# Side-chain swaps in an antibody Fv against GINS protein PSF1

Target, the probable DNA replication complex GINS protein PSF1 of *Dictyostelium discoideum*: MFTKTAIELIKELRGTDSIPHYNDTSIKATIDEMIALYEDLIKTITEHKEQKKEPFYLQHAITFHNSINRDKRCILAYLNERLNRIKEYRWSSGQSLLPDQLKERLSQNEIQFFSEYDKILTEYNSKVGLDLTIDPQPPKELYIEVRVIKELGEVVLNSGCTVNLNLNTTHFLKRSDITNLVKNGSLEHII

Starting Fv: VH: QVQLVQSGAEVKKPGASVKVSCKAFGYTFTGYYMHWVRQAPGQGLEWVGWIYPNSGGTKYAQKFQGRVTMTRDTSISTAYMELSRLRSDDTAVYYCARLGDTYRSSGFYFDYWGQGTMVTVSS VL: DIQMTQSPSSVSASVGDRVTIACRASQSISNYLNWYQQRPGKAPQLLIYAASSLQSGVPSRFSGSGSGTDFTLTINSLQPEDFATYYCQQYYSTPYTFGGGTKLEIK

Predicted complex (target, then binder):
């Protein structure tokens, strides 16, 4: 039946947690099927153009069209999943070099893709490293629990929100909004 | 559970051939490379080559090129290594080993090994 | 071919000791190095991959370090089950090659 070879490409990927050898043979076979289906589709349309269009002939054309689209989607999914795995390998390995075993599994275009992806990632890491040389603030909890030590009443926080900080009340507030109040002793961080 | 079971020990004369089998259990046989590694008595490990069961493609260490043939039968999940024109220095334990590689961990390592097949070449 | 030189060839040590095994590649292999443990009569078992990554189920007393050409396996606080032969193996380029092995013996 149509699309069997294309489905087997997808099954190959699902059967492993590795990057299998690029299945050039099955890709070519699937493309050949798509070409044959396209020729059959054109023949069907052409033969019925001069005749009364019946639902039966239209159903054949729809079947060929849908089979072509399924083959296309399977090939694209296969290729895209392989590229996703190549990207993930670059992240997990941290290495700009492919070992021979992996390199032999990739198509020429996939090897080129890895090279370009490596260049992009290396440039990004350099920029992130340059940005990280700016004096970073200590890591923060996003929100912390605090107790009011000094009566402050109604306070407008850095975020623009207004809160009532009455003596001995406890609040769950964004650390960035209250850092100065904790430092000056008006609020006490409850651990 | 992944397991590799190899054929039994063999005694051969110089000039003969030996064919060692490795039957795979508990995983998709066609999805992983199968390697062969040998170890002479009291010595280290030596890589022989690999087969990719899906395609039947092979690669051999140059030392064995022309003397080794790796094949498989995907219907019974079995890999084979045949070594011809045996010499006394081919006496070794021959292991099949699955290449465990995952794109998530960057590792390329032999994660499961067969029990080994002793091949003795003596006159 | 990439040659792997392993030293020492044997070590005699006691339970609780710290042992260090060195492995040198004849050319840079990045971090594409594995460490295997082999007990007598058994197939090798993976300990470390990618020079320093610990395989699942391997005790934390094992650690690996190095990159390029020089690599080290360290075993902290030796246990009785650690007395075996240890092999490094490069996987950067075929033929894959192993070090000559380091036999770790009980003193």
């Amino acid at each position: 039946m149509f699309t069997k070879t294309a489905i087997e490409l997808i099954k190959e990927l699902r059967g492993t947690d590795s990057i299998p050898h690029y299945n050039d043979t099955s890709i070519k076979a699937t493309i050949d099927e798509m070409i044959a289906l396209y020729e059959d589709l054109i023949k069907t349309i052409t033969e019925h153009k001069e005749q009364k269009k019946e639902p039966f002939y239209l159903q054949h054309a729809i079947t060929f069209h849908n089979s072509i689209n399924r083959d296309k989607r399977c090939i694209l999914a296969y290729l895209n999943e392989r590229l996703n795995r190549i990207k993930e390998y670059r992240w997990s390995s941290g290495q700009s070099l492919l070992p021979d075993q992996l390199k032999e599994r990739l198509s020429q275009n996939e090897i080129q893709f890895f090279s370009e992806y490596d260049k992009i990632l290396t440039e990004y890491n350099s920029k992130v490293g340059l940005d990280l040389t700016i004096d970073p603030q200590p890591p923060k909890e996003l929100y912390i629990e605090v107790r009011v030590i000094k009566e402050l009443g109604e306070v407008v926080l850095n975020s623009g929100c207004t809160v009532n900080l009455n003596l001995n009340t406890t609040h769950f507030l964004k650390r960035s909004d209250i850092t100065n109040l904790v430092k000056n002793g008006s609020l006490e961080h409850i651990i | 559970q992944v397991q590799l079971v190899q054929s039994g020990a063999e005694v051969k004369k110089p000039g003969a051939s030996v064919k060692v089998s490795c039957k795979a259990f508990g995983y998709t046989f066609t999805g992983y490379y199968m390697h062969w590694v040998r170890q002479a008595p009291g010595q280290g490990l030596e890589w022989v080559g690999w087969i990719y069961p899906n395609s039947g493609g092979t690669k051999y260490a140059q030392k064995f090129q022309g003397r080794v043939t790796m094949t498989r039968d995907t219907s019974i999940s079995t890999a084979y290594m045949e070594l011809s024109r045996l010499r006394s220095d081919d006496t070794a334990v021959y292991y099949c080993a699955r290449l465990g590689d995952t794109y998530r961990s960057s590792g390329f390592y032999f994660d499961y090994w067969g029990q080994g097949t002793m091949v003795t070449v003596s006159s | 071919d990439i040659q792997m030189t392993q030293s020492p060839s044997s070590v005699s040590a006691s339970v609780g000791d710290r042992v260090t095994i060195a492995c040198r590649a004849s050319q840079s292999i990045s971090n594409y190095l594995n460490w295997y443990q082999q007990r007598p009569g058994k197939a090798p078992q993976l300990l470390i991959y990618a020079a320093s990554s610990l395989q699942s189920g391997v005790p934390s007393r094992f650690s690996g370090s190095g990159s390029g050409t020089d690599f080290t396996l360290t075993i902290n606080s030796l246990q009785p089950e650690d007395f075996a032969t240890y092999y490094c193996q490069q996987y950067y380029s075929t033929p894959y090659t192993f070090g000559g092995g380091t036999k770790l013996e009980i003193k």

The site combined helical residues, including Tyr89, Ser92, Ser93, Asp100, Gln101, Glu104 and Arg105, with loop residues around Asp17–His21 and Gln95–Pro99. Nothing was measured in the laboratory; every structure and outcome was computed.

Binder residues carry the prefix H: (heavy) or L: (light) and are numbered sequentially along each chain; unprefixed residues are the target's. Each mutant was made from, and compared with, the best design so far, called the template.

## H:Y52H and H:T102S

H:Tyr52 in CDR-H2 lay against His21, while H:Thr102 in CDR-H3 touched Asp17 and hydrogen-bonded to its backbone. Following H:Y52H and H:T102S, the Fv was predicted to bind far less tightly, and both swaps were dropped. The mutant could not be placed reliably on the target, so its contacts offered no explanation.

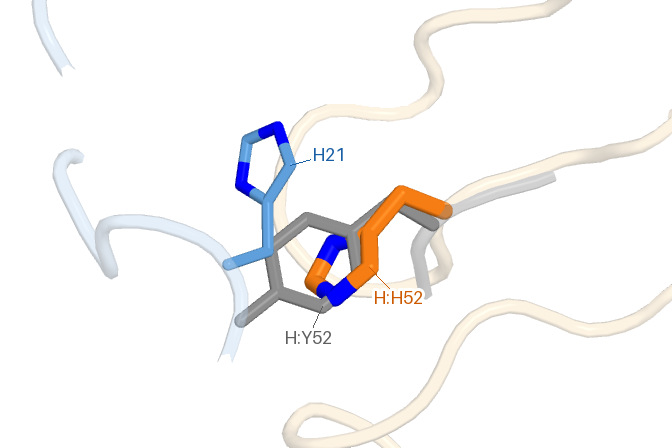
H:Y52H beside His21, with the earlier binder superimposed, the old side chain gray, the new one orange and the target blue. Throughout, dashed lines are the polar contacts of just the one model drawn; some don't hold up in repeat predictions, and the text doesn't count them.

## H:S106Y

H:Ser106 in CDR-H3 rested on Ser93. The enlarging swap H:S106Y weakened predicted binding and was discarded. The tyrosine reached Tyr89, Ser92 and Ser93, while H:Gly31 lost a backbone hydrogen bond to Thr16. Despite its wider contact, the ring may have been too bulky to sit comfortably against this helix.

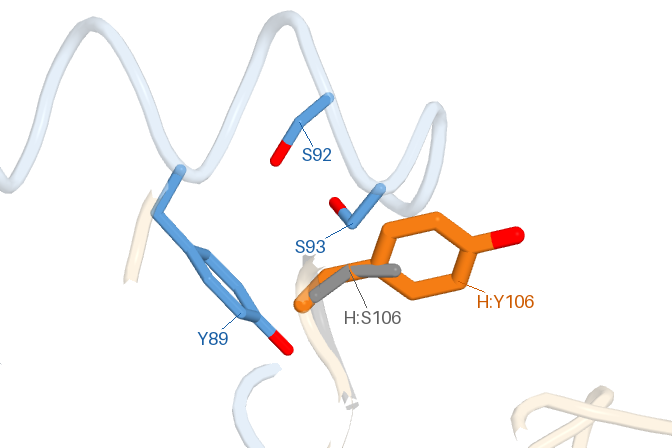
H:S106Y with Tyr89, Ser92 and Ser93.

## H:T102N

H:T102N replaced the threonine that contacted Asp17 with an amide side chain. Swapping it in left the Fv a stronger predicted binder, and this mutant became the template. H:Asn102 itself made no lasting target contact. Elsewhere, H:Tyr33 gained hydrogen bonds to His21 and the Glu104 backbone, and H:Trp50 bonded to Glu104, which lost its salt bridge to H:Lys59. The local contacts did not explain the gain, which may have been indirect.

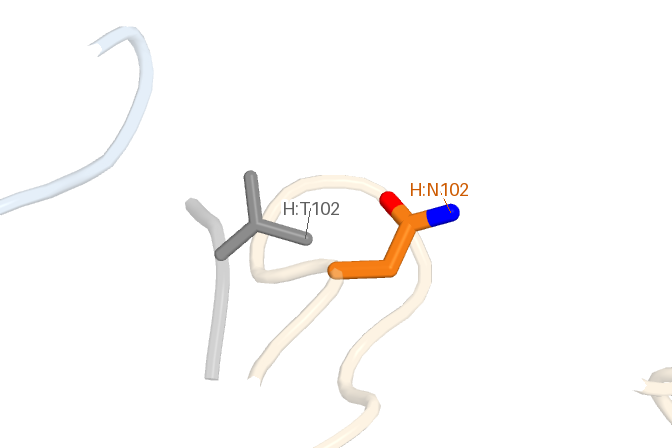
H:T102N with the earlier binder superimposed and no target residue near enough to draw.

## H:L99Q, H:N102S and L:T94Y

H:Leu99 in CDR-H3 leaned on Gln101, H:Asn102 had no steady partner, and L:Thr94 in CDR-L3 hydrogen-bonded to Asp100. Taken together, H:L99Q, H:N102S and L:T94Y appeared to favor predicted binding slightly, and all were carried forward.

H:Gln99 now hydrogen-bonded to Gln101, and H:Ser102 to Asp17. L:Tyr94 kept the backbone bond to Asp100, lay across Asp100, Gln101 and Glu104, and hydrogen-bonded to Glu104, whose salt bridge to H:Lys59 returned. An amide and a phenol plausibly suited this polar helix, although no swap was isolated. The acceptance of H:Ser102 also cast suspicion on H:Y52H in the first mutant.

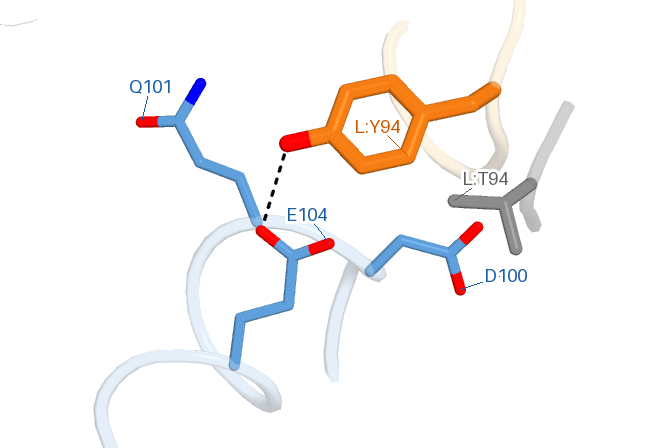
L:T94Y with Asp100, Gln101 and Glu104.

## H:Q99L, H:F108M and L:Y94T

H:Q99L and L:Y94T reverted the residues bonded to Gln101 and Glu104, while H:F108M replaced a CDR-H3 ring lying against Gln101 and Leu102. Benchmarked against the template, the mutant ranked lower for predicted binding and was set aside. H:Leu99 and H:Met108 only grazed the target, and L:Thr94 had no persistent contact. The hold around Gln101 had probably loosened, though no single swap could be blamed.

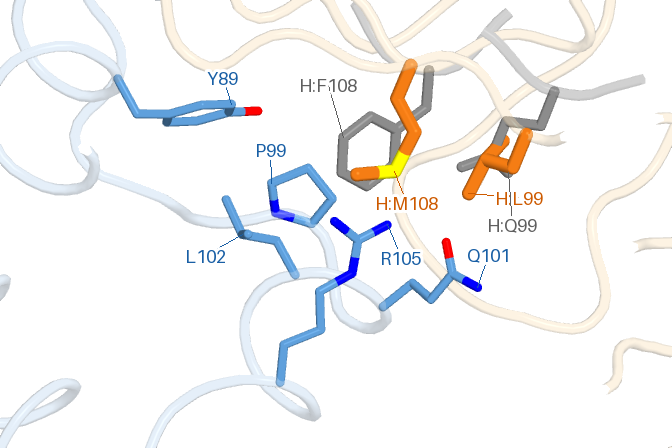
H:F108M and H:Q99L with Tyr89, Pro99, Gln101, Leu102 and Arg105.

## H:G57Y, H:Q99L and L:Y94T

The same reversions accompanied H:G57Y, at a CDR-H2 glycine without a steady target contact. This set underperformed the template in predicted binding and was not kept. H:Tyr57 reached His21, but H:Leu99 met Gln101 without a hydrogen bond, and L:Thr94 retained only its backbone bond to Asp100. The added ring apparently did not make up for those losses.

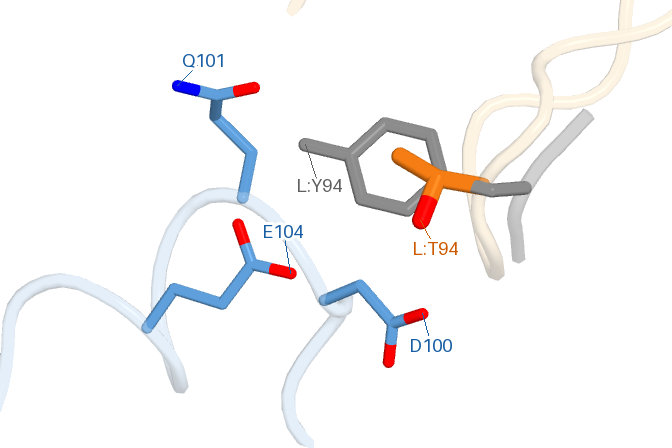
L:Y94T with Asp100, Gln101 and Glu104.

## H:Q99L, L:Y91H and L:Y94T

Here the reversions were joined by L:Y91H, at a CDR-L3 tyrosine that brushed Pro99. Following these swaps, the Fv was expected to bind less tightly, and the template stood. L:His91 remained equally marginal, while the hydrogen bonds from H:Gln99 to Gln101 and L:Tyr94 to Glu104 were again missing, a plausible source of the decline.

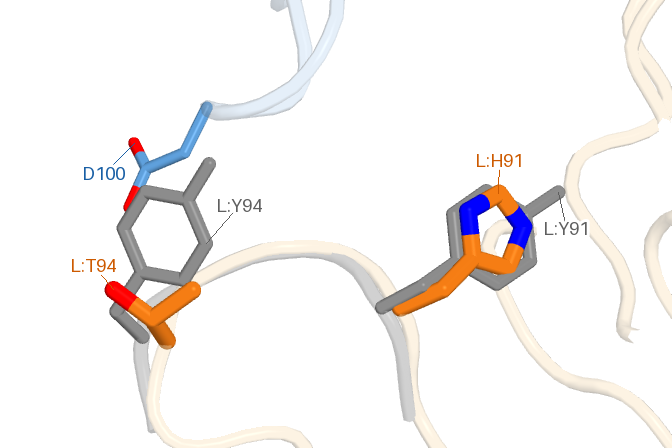
L:Y94T and L:Y91H with Asp100, the earlier binder superimposed.

## H:Q99L, H:G107A and L:Y94T

H:G107A added a methyl group to a CDR-H3 glycine with no stable target contact, alongside both reversions. The combination weakened computed binding and was dropped. H:Ala107 found no partner, H:Leu99 rested on Gln101, and L:Thr94 scarcely reached Asp100. Since all four mutants sharing the reversions fell behind, H:Gln99, L:Tyr94 or both probably mattered.

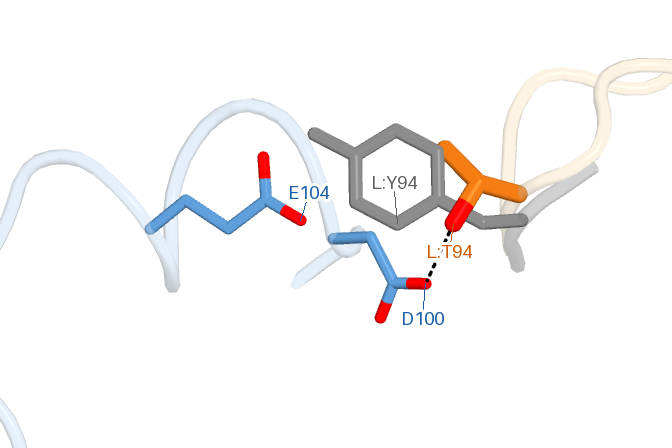
L:Y94T with Asp100 and Glu104, the earlier binder superimposed.

## H:G100A and L:A50Y

Neither H:Gly100 in CDR-H3 nor L:Ala50 in CDR-L2 consistently touched the target. Swapping in H:G100A and L:A50Y left a weaker predicted binder, so neither was retained. H:Ala100 stayed out of contact, whereas L:Tyr50 lay against Ser93 and hydrogen-bonded to its backbone and to Gln95. Meanwhile, H:Ser106 rearranged its contacts with Tyr89 and Ser92. The new ring may have disturbed the seating of CDR-H3, but its effect was not separated from the alanine's.

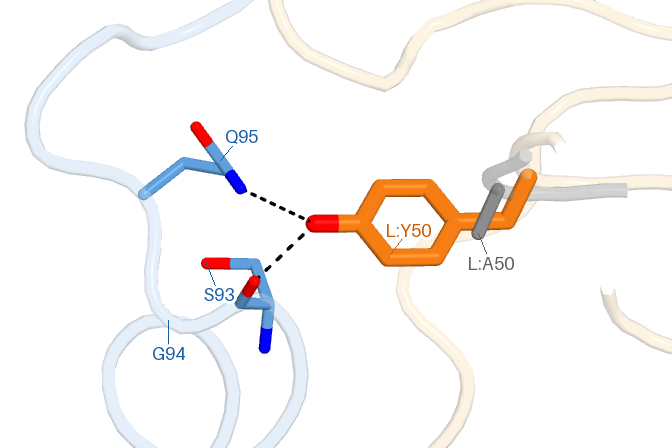
L:A50Y with Ser93, Gly94 and Gln95.

## H:G100V, H:S105N and H:S106A

Within CDR-H3, H:Gly100 lacked a target partner, H:Ser105 skimmed Ser92, and H:Ser106 sat against Tyr89, Ser92 and Ser93, its backbone bonded to Tyr89. Taken as a group, H:G100V, H:S105N and H:S106A appeared to favor binding in the prediction, giving a new template.

H:Ala106 kept the same neighbors, with its backbone bond now directed to Ser92. H:Val100 and H:Asn105 added no contacts. Elsewhere, H:Tyr33 and H:Tyr52 engaged His21 and H:Asp101 bonded to Ser18, while H:Ser102 lost its bonds to Asp17. Valine restricts a backbone more than glycine does, so altered loop shape was one possible explanation.

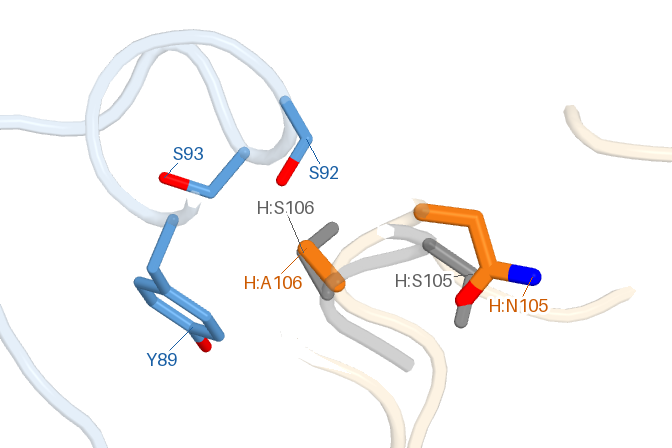
H:S106A and H:S105N with Tyr89, Ser92 and Ser93.

## H:W50L and L:Y92V

H:Trp50 in CDR-H2 lightly touched Gln101 and Glu104; L:Tyr92 in CDR-L3 covered Leu97 and Leu98 and shared a backbone-to-backbone hydrogen bond with Asp100. Against the template, the mutant carrying H:W50L and L:Y92V ranked about equally for predicted binding and was not adopted. H:Leu50 still grazed Gln101, and L:Val92 preserved both the Leu97 contact and the backbone bond, suggesting that neither ring was essential.

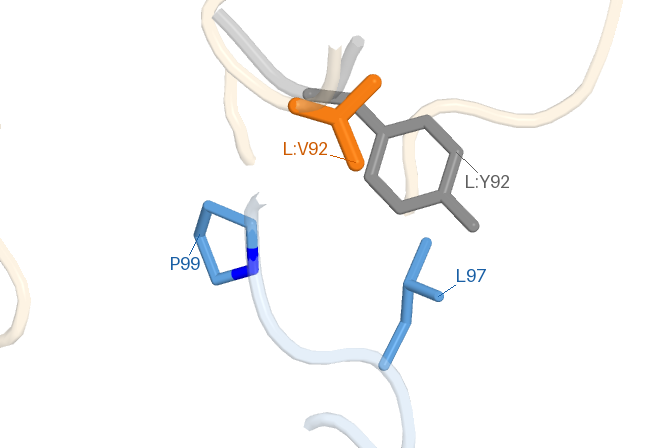
L:Y92V with Leu97 and Pro99, the earlier binder superimposed.

## L:S30G and L:Y96W

L:Ser30 in CDR-L1 rested on Gln95, and L:Tyr96 in CDR-L3 only just reached Gln101. The pair L:S30G and L:Y96W roughly matched the template in modelled binding and was not carried forward. L:Gly30 kept a faint contact with Gln95, and L:Trp96 engaged Gln101 no more closely than tyrosine had. Both contacts seemed peripheral.

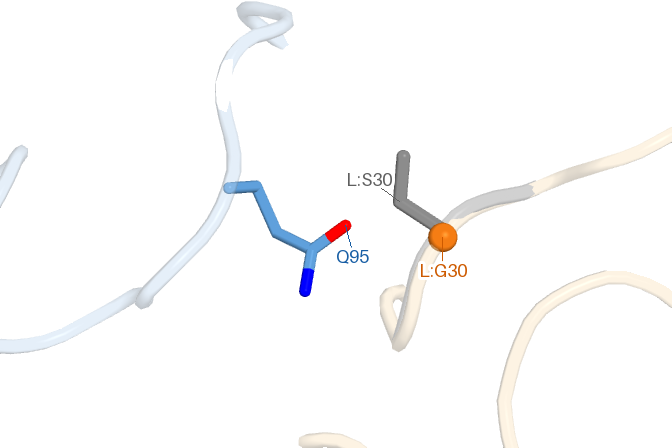
L:S30G with Gln95, the earlier binder superimposed.

## H:A106S and L:S30G

H:A106S restored a hydroxyl beside Tyr89, Ser92 and Ser93, while L:S30G again removed a side chain touching Gln95. Following these swaps, the Fv was predicted to bind about as tightly as the template, which was retained. H:Ser106 reproduced the alanine's contacts, and L:Gly30 brushed Gln95. Serine and alanine thus looked interchangeable, suggesting that the earlier gain owed more to H:G100V, H:S105N or both.

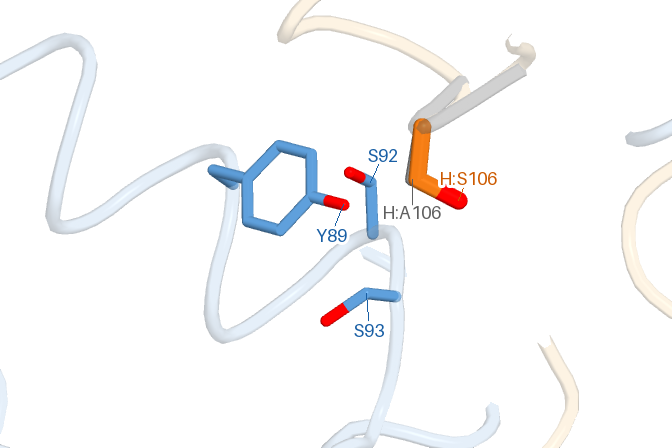
H:A106S with Tyr89, Ser92 and Ser93, the earlier binder superimposed.

## H:A106L

H:Ala106 fitted against Tyr89, Ser92 and Ser93, with a backbone hydrogen bond to Ser92. The branched, hydrophobic swap H:A106L weakened predicted binding and was rejected. Leucine still touched Tyr89 and Ser93 but lost Ser92, and L:Asn31 lost its bond to the Ser93 backbone. As with tyrosine at this position, excess bulk was the likely cause.

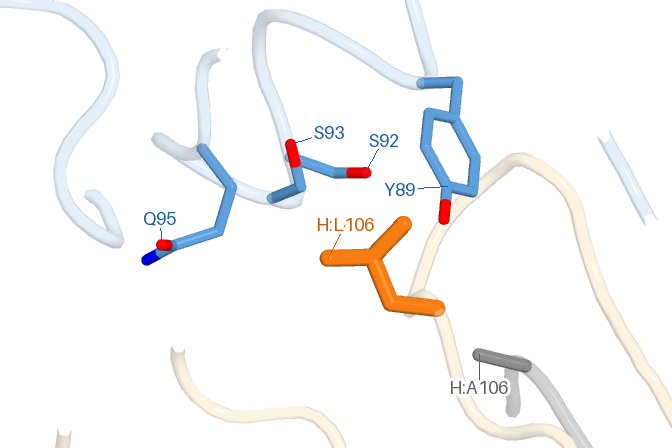
H:A106L with Tyr89, Ser92, Ser93 and Gln95.

## The final design and the target's preferences

The best design carried H:L99Q, H:G100V, H:T102S, H:S105N, H:S106A and L:T94Y. It ranked far above the starting Fv for predicted binding, and its interface was modelled with confidence.

Final Fv: VH: QVQLVQSGAEVKKPGASVKVSCKAFGYTFTGYYMHWVRQAPGQGLEWVGWIYPNSGGTKYAQKFQGRVTMTRDTSISTAYMELSRLRSDDTAVYYCARQVDSYRNAGFYFDYWGQGTMVTVSS VL: DIQMTQSPSSVSASVGDRVTIACRASQSISNYLNWYQQRPGKAPQLLIYAASSLQSGVPSRFSGSGSGTDFTLTINSLQPEDFATYYCQQYYSYPYTFGGGTKLEIK

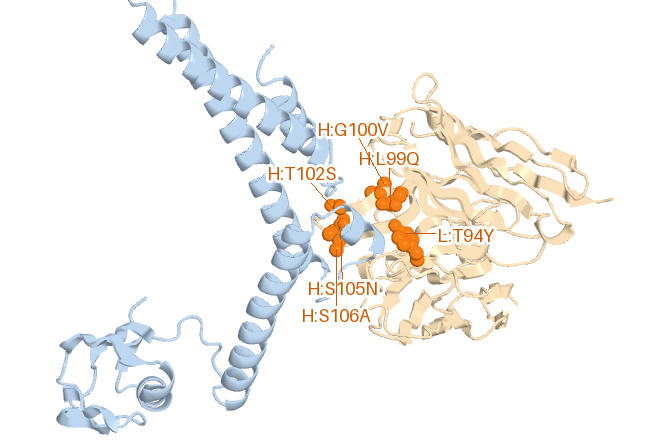
The final complex, with the target pale blue, the binder pale orange and side chains differing from the start as orange spheres.

The predictions favored polar partners along the Asp100–Arg105 helix. Best supported was the pairing of an amide, H:Gln99, facing Gln101 with a hydrogen-bonding aromatic, L:Tyr94, reaching Glu104. Around them, H:Phe108 lay against Gln101, and H:Lys59 and H:Asp101 formed salt bridges with Glu104 and Arg105, respectively.

Tyrosines carried much of the remaining interface: H:Tyr33 and H:Tyr52 at His21, H:Tyr103 between the Asp17 loop and the Arg85–Ser92 helix, and L:Tyr32 along Gln95–Pro99. H:Arg104 paired with Asp17. These roles rested mainly on modelled contacts, since none of these residues was varied alone.

The predictions also favored a small residue, alanine or serine, at H:106, with H:Val100 and H:Asn105 in the same loop. They disfavored tyrosine or leucine at H:106, the joint loss of H:Gln99 and L:Tyr94, L:A50Y with H:G100A and, most sharply, H:Y52H with H:T102S. Near Ser92 and Ser93, a compact fit appeared to be worth more than added bulk.